# Editing a minibinder against an RCK N-terminal domain-containing protein

Target, from Bacteroidota: MKKFEILLVVKSTAPVIEKLKNHNNINIHLANDEEQAIDQMSARNIDIIVYEGSADFSLRNKLKSLKTILRPDAEIVEYDERNLNALPDDLKMAMEKINSKYDGMPKFFEGPELD

Starting binder: NPDAVRVRVSPLEEPPDEPSVRARQEQEEDRPELQLVLVFELLGIRLRIDIEVERLPGMSREEFRRLRNQAVLFLVDALQAFEAAVEEERRRRQ

Structure prediction before any mutation:
């Protein structure tokens, strides 16, 4: 079973970790600023980047740019600290999107003549 | 350490059908190398920025980490400047 590599960019980790601790298909890697996010994205093949949607605008823009530069295939999941119950479902949707990129790749049949 | 970071800016011969940004990280166990590539078009000029960051013998992991992060943040600044220029050009045409 493949595990998803999650980068969680948070300053306070405990509530988010508690929500996710019973999910055995993920590995969580932590960062509390852009420098640590670069460290994690550079060292690991991050599949999903998770941060709070109300985080500082500058940090959010930098994380989007970092995703584009370092992990363009990664998905972003923003969460609302006041509605953490939605986070597992949002992660599941991101995982399904990632899986569909690999499983839905078309197969082309090449006939005896190619144009 | 100037030998650890190489930056190349080059024009592209053929335009892509649309603007693109790519970054590719390759890491080999003994000598990690990071290659960052940003391709963008601004005002009819298309540019490719290549940054390679290499951990040289004798370089501490912290020194490599710092150089790597500087290279990444340079590309973040370039990408954000590109996006701002595109938005400004759109406003002028309206």
């Amino acid at each position: 079973m493949k595990k998803f590599e999650i980068l969680l960019v948070v300053k306070s980790t405990a509530p988010v970790i508690e929500k996710l601790k019973n999910h055995n298909n993920i590995n969580i890697h932590l960062a509390n600023d852009e420098e640590q996010a670069i460290d994690q994205m550079s060292a690991r093949n991050i599949d999903i980047i998770v941060y709070e949607g109300s985080a500082d605008f500058s940090l959010r823009n930098k994380l989007k740019s970092l995703k584009t530069i370092l992990r363009p295939d990664a998905e972003i999941v923003e969460y609302d600290e006041r509605n953490l119950n939605a986070l597992p479902d949002d992660l599941k949707m991101a995982m399904e999107k990632i899986n569909s990129k690999y499983d839905g790749m078309p197969k082309f049949f090449e006939g005896p003549e190619l144009d | 350490n100037p030998d650890a970071v190489r930056v190349r800016v080059s024009p592209l011969e053929e335009p892509p059908d649309e603007p693109s940004v790519r970054a590719r990280q390759e890491q080999e166990e003994d000598r990690p190398e990071l290659q960052l590539v940003l391709v963008f078009e601004l005002l009819g000029i298309r540019l490719r920025i290549d940054i390679e960051v290499e951990r040289l013998p004798g370089m501490s992991r912290e020194e490599f980490r710092r150089l790597r992060n500087q290279a990444v943040l340079f590309l973040v600044d370039a990408l954000q400047a590109f996006e701002a220029a595109v938005e400004e050009e759109r406003r002028r045409r309206q």

All structures and binding effects described here are computed predictions rather than measurements.

## L36R, V72A, L79F

How does this mutant compare with the starting binder, the first baseline?

Prediction: It is predicted to bind more weakly, with no reliable pose. In the baseline, the binder's strand residue Leu36 grazes target Leu70, while its helix sets Val72 against target Ile38 and Leu70, and Leu79 against target Ser65 and Thr68. Added charge and altered sizes may spoil this largely nonpolar fit.

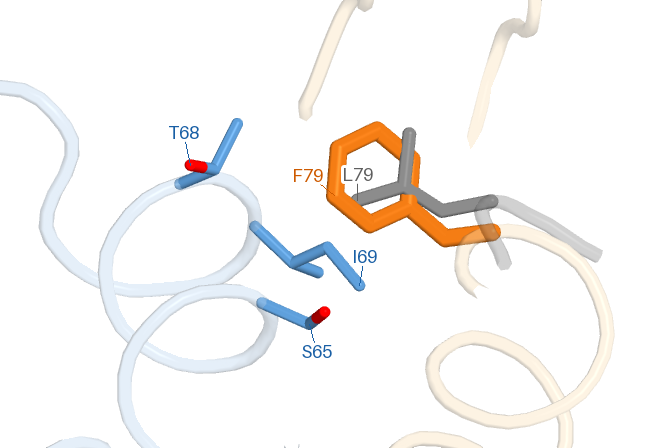
L79F near target Ser65, Thr68 and Ile69, with the old side chain gray, the new one orange and target residues blue. In every panel, a dashed line is a polar contact in that particular model; the text follows the consensus of the predictions, so the two can differ.

## R65H, L73V, Q80D

What follows from these edits to the binder's helix?

Prediction: Predicted affinity is lower, and the pose is uncertain. Histidine is a poor substitute in binder Arg65's salt bridge to target Asp39, and valine may fall short of target Ile38, which Leu73 reaches. Binder Gln80 only brushes the target.

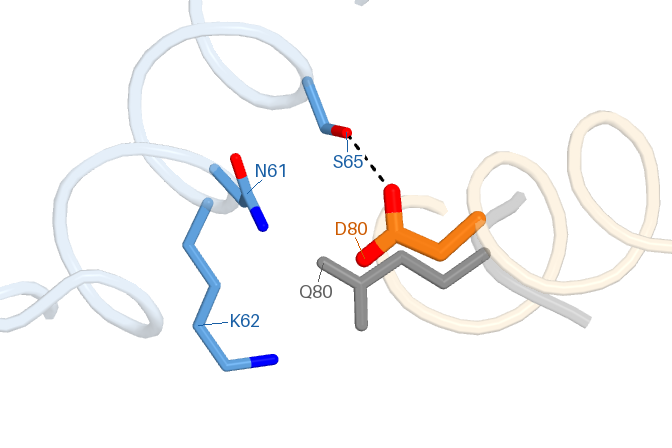
Q80D near target Asn61, Lys62 and Ser65.

## Q25F, E33K, A78V

What do two strand edits and a helix edit do together?

Prediction: They bring a large predicted gain and become the baseline. Binder Gln25 hydrogen-bonds to target Ser42's backbone; Phe25 instead lies against target Ser42, Leu70 and Arg71. The pose shifts, and binder Gln27 gains hydrogen bonds to target Arg71 and the Ser42 and Ala43 backbone. Binder positions 33 and 78 make no lasting contact, so the ring's broader packing is the likeliest cause, though it is not tested alone.

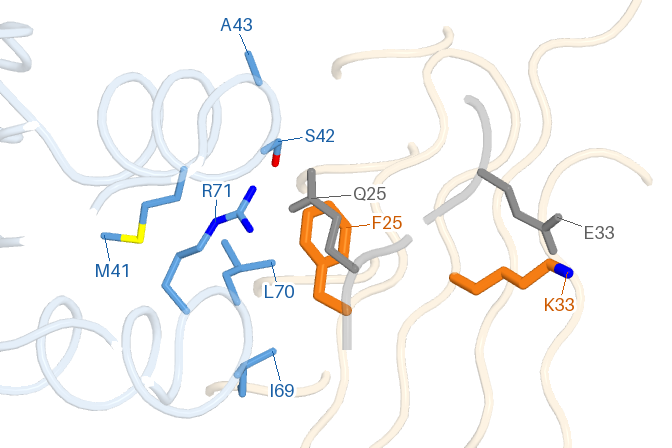
Q25F and E33K, with target Ser42, Leu70 and Arg71.

## E18Q, V21F, L34T

How does the binder take these loop and strand edits?

Prediction: They are predicted to weaken binding. Binder Phe21 rests on target Thr68 and Ile69, where valine only skims Thr68, but Thr34 loses leucine's light touch on target Ile69 and Leu70. The binder shifts and loses Gln27's bonds to the target backbone, perhaps offsetting the added packing.

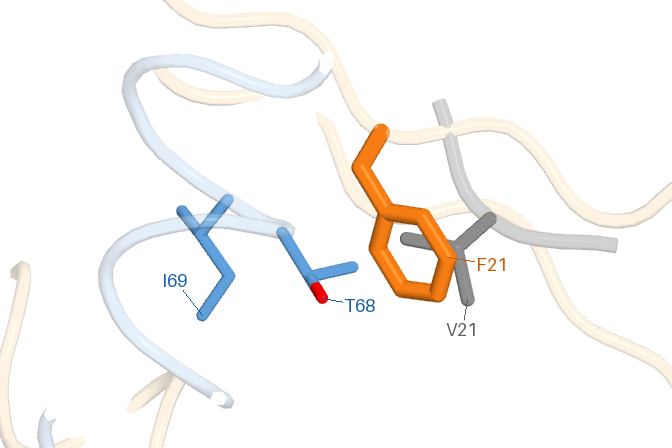
V21F near target Thr68 and Ile69.

## V21I, F25Y, Q80K

Does this mutant bind differently?

Prediction: It is predicted to bind far more weakly. Binder Ile21 reaches target Ile69, but Tyr25 keeps only target Ser42, losing Leu70 and Arg71; its hydroxyl may fit poorly there. Binder Lys80 also forfeits glutamine's hydrogen bond to target Ser65.

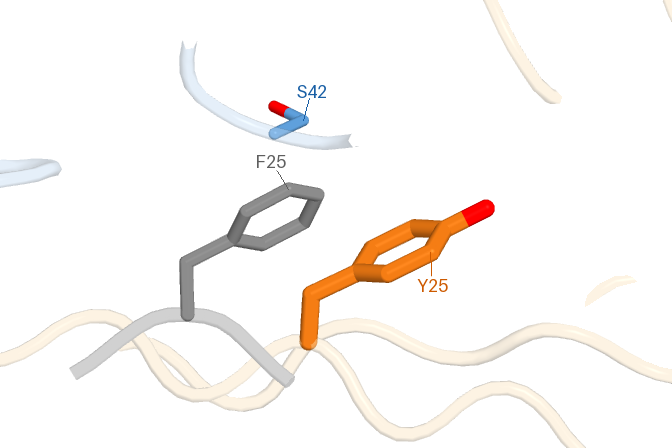
F25Y near target Ser42.

## E18G, F25Q, Q27E

What happens when glutamine returns to binder position 25 alongside these other edits?

Prediction: A large predicted loss follows. Binder Gln25 regains its bond to target Ser42's backbone but gives up the ring's contacts with target Leu70 and Arg71. Binder Glu27 loses all steady contact, plausibly because it cannot donate hydrogen bonds as glutamine does.

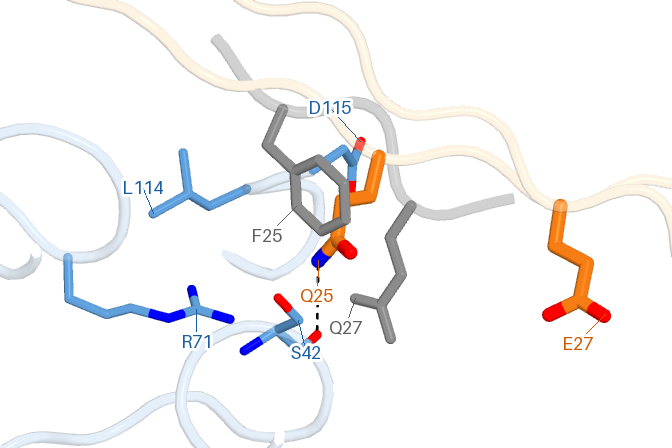
F25Q and Q27E near target Ser42 and Arg71.

## R65E, R68Q, L73M

How does this version of the helix fare?

Prediction: Predicted affinity is much lower, with no dependable pose. Binder Arg65 and Arg68 both pair with target Asp39, which an acid and a neutral amide probably suit poorly. Methionine also replaces the binder leucine lying on target Ile38.

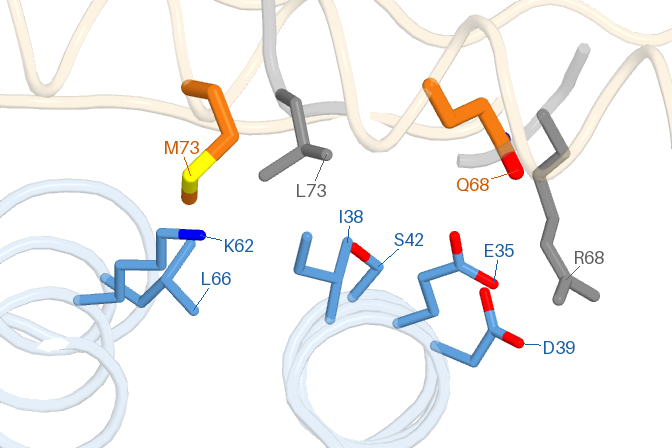
L73M and R68Q near target Ile38, Asp39 and Ser42.

## S20W, R22K, L79F

What is the effect of a mutant with two new aromatic residues?

Prediction: It is predicted to be harmful. Binder Trp20 finds no partner, and Lys22 just grazes target Ile69. Binder Phe79 keeps target Ser65 and Thr68 but loses Ile69, as does binder Val76, suggesting that the ring unsettles the helix's fit.

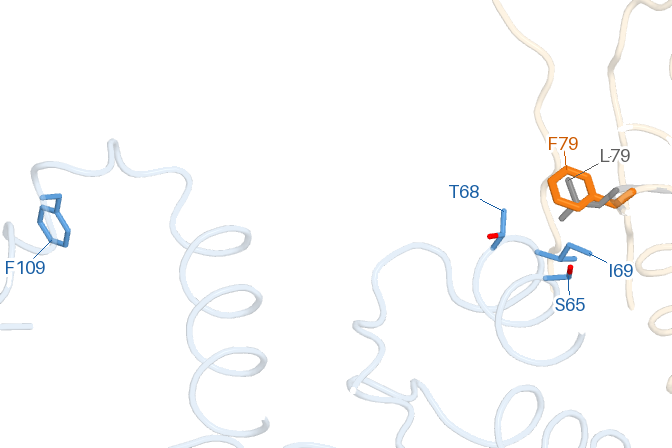
L79F near target Ser65, Thr68 and Ile69.

## R22H, L34G, R68N

What comes of shortening these binder side chains?

Prediction: The edits are predicted to weaken binding greatly. Binder Asn68, short and neutral, loses the salt bridge to target Asp39, a likely cause. Binder Gly34 no longer reaches target Ile69 or Leu70, and the pose moves.

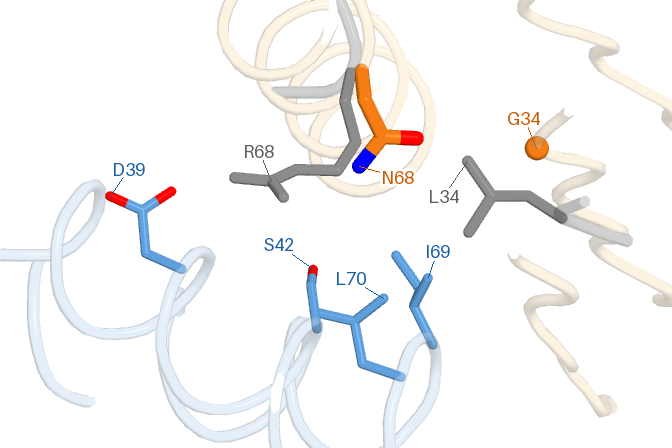
R68N and L34G near target Asp39, Ser42, Ile69 and Leu70.

## R65K, F82V, E83Q

How do these helix edits affect binding?

Prediction: The predicted loss is large. Binder Lys65 stays positive yet loses the salt bridge to target Asp39, and Gln83 loses a faint touch on target Ser65. The pose shifts, breaking binder Gln27's hydrogen bonds. Binder Phe82 has no steady target contact but might support the fold, so the cause is unclear.

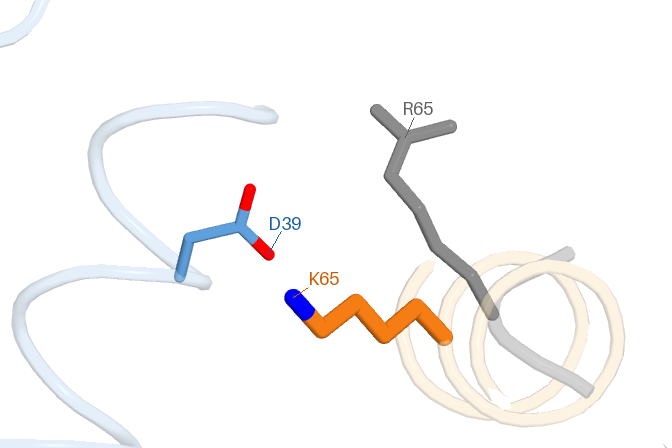
R65K near target Asp39.

## F25K, L34D, V72F

What do two new charges and a relocated ring do?

Prediction: Predicted affinity is far lower, and no trustworthy pose emerges. Binder Phe25, Leu34 and Val72 all lie near target Leu70 in the baseline. Charges probably suit that greasy patch badly, and Phe72 may crowd it.

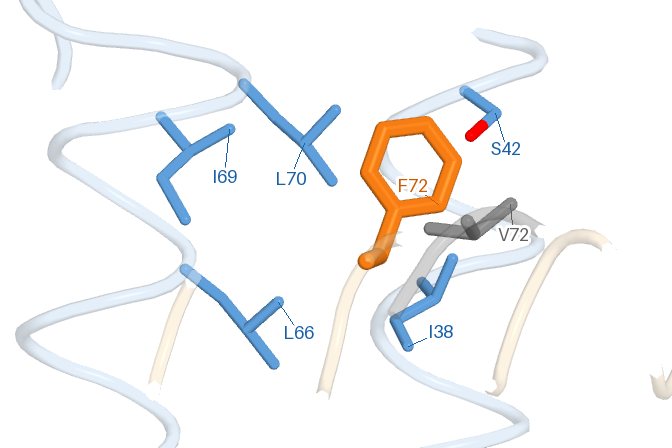
V72F near target Ile38 and Leu70.

## R22Q, L75M, F82L

Where does this mutant stand against the baseline?

Prediction: It is predicted to be harmless but no better, so the baseline stays. Binder Met75 touches target Ile69 more lightly than leucine does, and Gln22 now skims it. As the pose shifts, binder Ala23 gains a backbone hydrogen bond with target Ile69, perhaps balancing those that binder Gln27 loses.

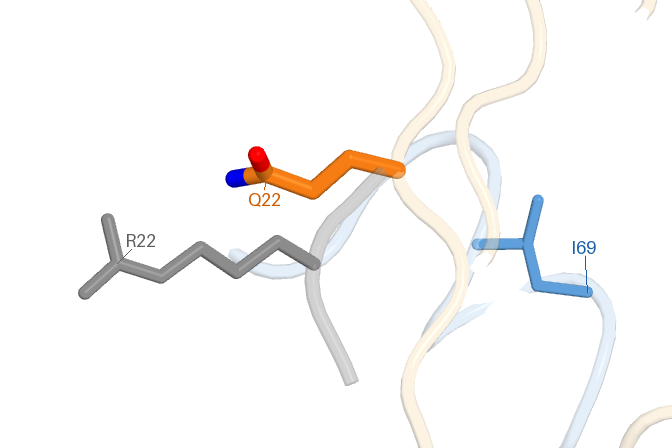
R22Q near target Ile69.

## V21I, R68Q, R90E

What follows from one strand edit and two arginine replacements?

Prediction: The mutant is predicted to bind much more weakly, and its placement is uncertain. Binder Val21 only brushes target Thr68, and Arg90 has no steady partner. Removing binder Arg68's charge beside target Asp39 is the likeliest explanation.

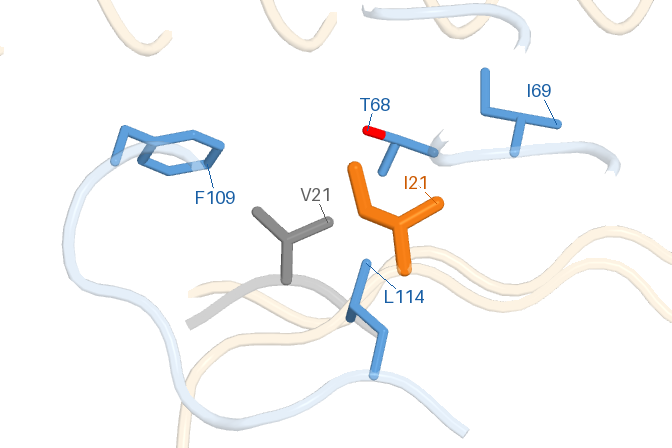
V21I near target Thr68 and Ile69.

## E18D, S20A, R22P

What do these neighboring loop and strand edits do?

Prediction: They are predicted to be very harmful. None of the original residues steadily touches the target. Binder Ala20 now grazes target Thr68 and Pro22 meets target Pro72, but binder Ala23 loses target Ile69. Proline, lacking a backbone NH, may distort the strand.

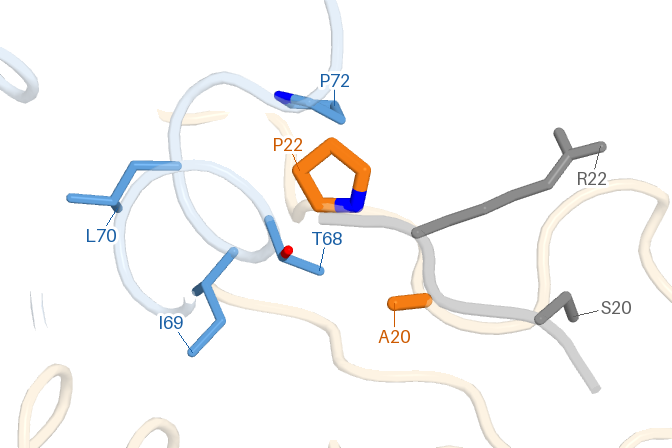
R22P and S20A near target Thr68, Ile69 and Pro72.

## V21F, N69K, R90M

How does this strand and helix mutant fare?

Prediction: It gives a large predicted loss and no reliable pose. In the baseline, binder Asn69 hydrogen-bonds to target Glu35 and Asp39 while resting on Ile38. Lysine complements those acids in charge but may be too long to preserve the arrangement; the other edits could also contribute.

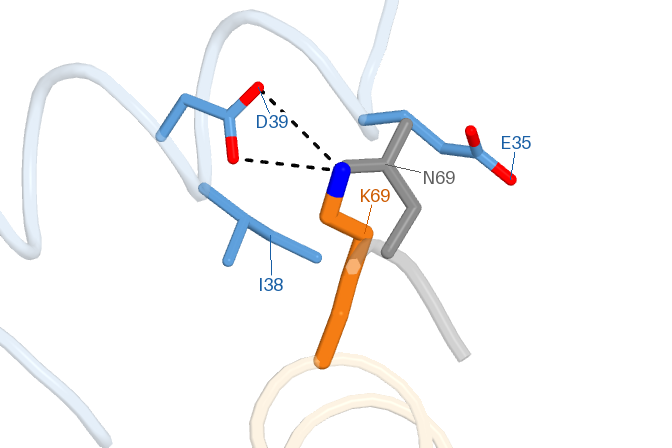
N69K near target Glu35, Ile38 and Asp39.

## P19N, P32V, V37I

What happens when two binder prolines and a valine are replaced?

Prediction: The edits are predicted to strengthen binding and join the baseline. None of these loop and strand positions steadily touches the target, before or after, and binder Gln27 loses its bonds to target Ala43 and Arg71. The contacts do not explain the gain.

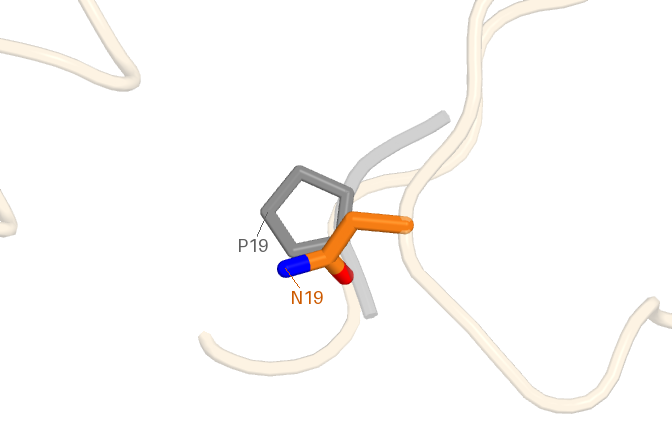
P19N, with no target residue close enough to draw.

## L73E, L75V, L79M

What is the effect of replacing these helix leucines?

Prediction: Predicted affinity is much lower. Binder Glu73 still lies on target Ile38 but brings negative charge close to target Glu34, probably causing repulsion. Binder Val75 and Met79 keep target Ile69, though Met79 loses target Ser65 and Thr68.

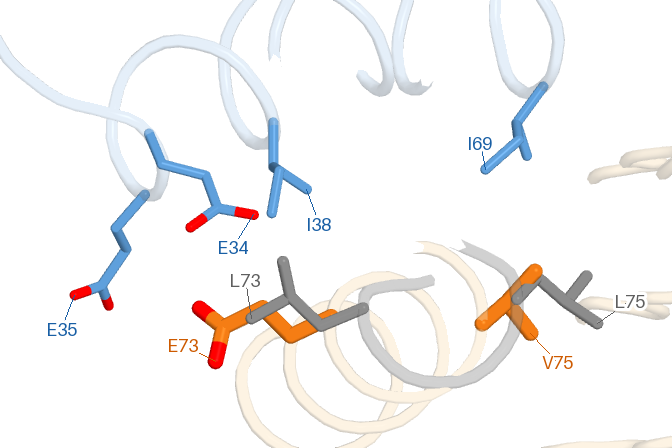
L73E and L75V near target Glu34, Ile38 and Ile69.

## V21I, R65L, V72I

How does a mutant with these aliphatic edits compare?

Prediction: Predicted affinity is essentially unchanged, and the baseline stays. Binder Leu65 loses the salt bridge to target Asp39, Ile72 keeps target Leu70 but not Ile38, and Ile21 still skims target Thr68. Arg65's bridge thus seems dispensable here, with binder Arg68 still present.

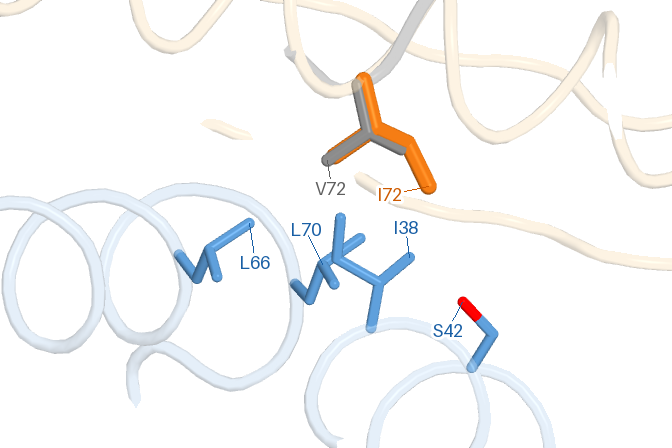
V72I near target Ile38 and Leu70.

## A23V, R65K, R68F

What results from editing the strand and both of these helix arginines?

Prediction: The mutant is predicted to bind far more weakly. Binder Val23 adds target Thr68 and Pro72 to its Ile69 contact, and Lys65 keeps a salt bridge to target Asp39. However, binder Phe68 trades its bridge for packing on target Ile38, and binder Asn69 also loses Asp39. Extra packing apparently cannot replace these polar links.

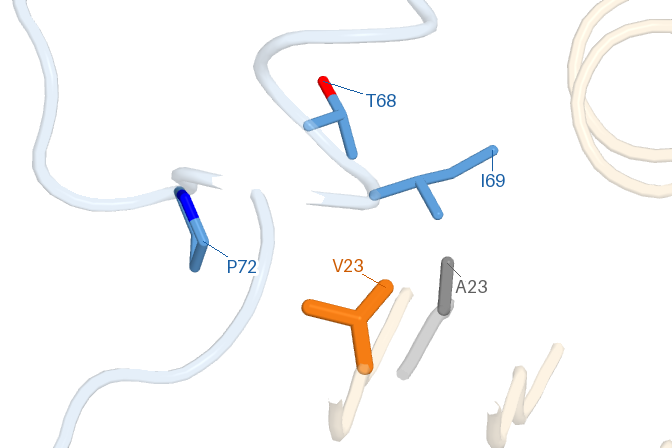
A23V near target Thr68, Ile69 and Pro72.

## The final design

The best design carries Q25F, E33K, A78V, P19N, P32V and V37I, and is predicted to bind far more tightly than the start, with a confidently modelled interface.

Final binder: NPDAVRVRVSPLEEPPDENSVRARFEQEEDRVKLQLILVFELLGIRLRIDIEVERLPGMSREEFRRLRNQAVLFLVDVLQAFEAAVEEERRRRQ

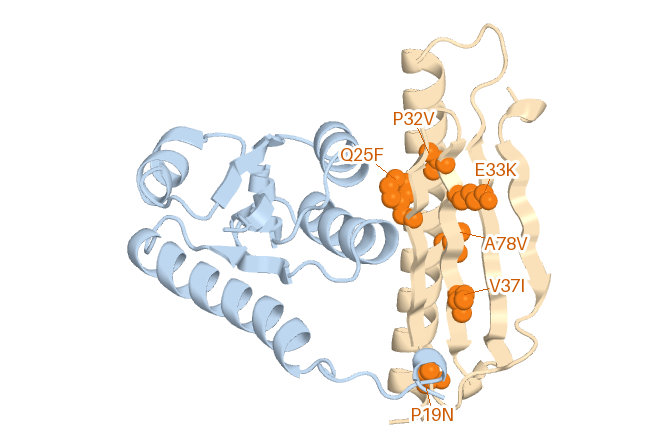
The final complex, with the target pale blue, the binder pale orange and changed side chains as orange spheres.

## What this target wants

Because edits always come in groups, preferences at single positions are inferences.

The predictions favor aliphatic side chains on the binder's helix: Val72 and Leu73 over target Ile38, with Val72 also on Leu70, and Leu75, Val76 and Leu79 around target Ile69. On the binder's strands, they favor Phe25 against target Ser42 and Leu70, Ala23 on target Ile69, and leucine at 34.

Among polar contacts, they favor binder Arg68 paired with target Asp39; every mutant replacing it shows a large predicted loss, whereas Arg65 appears more negotiable. Binder Asn69 supplies hydrogen bonds to target Glu35 and Asp39, Gln27 to target Ser42's backbone, and Gln80 to target Ser65.

The predictions argue against acids facing target Glu34 or Asp39, polar replacements at binder positions 25 and 34, rings at 72 or 79, and proline at 22.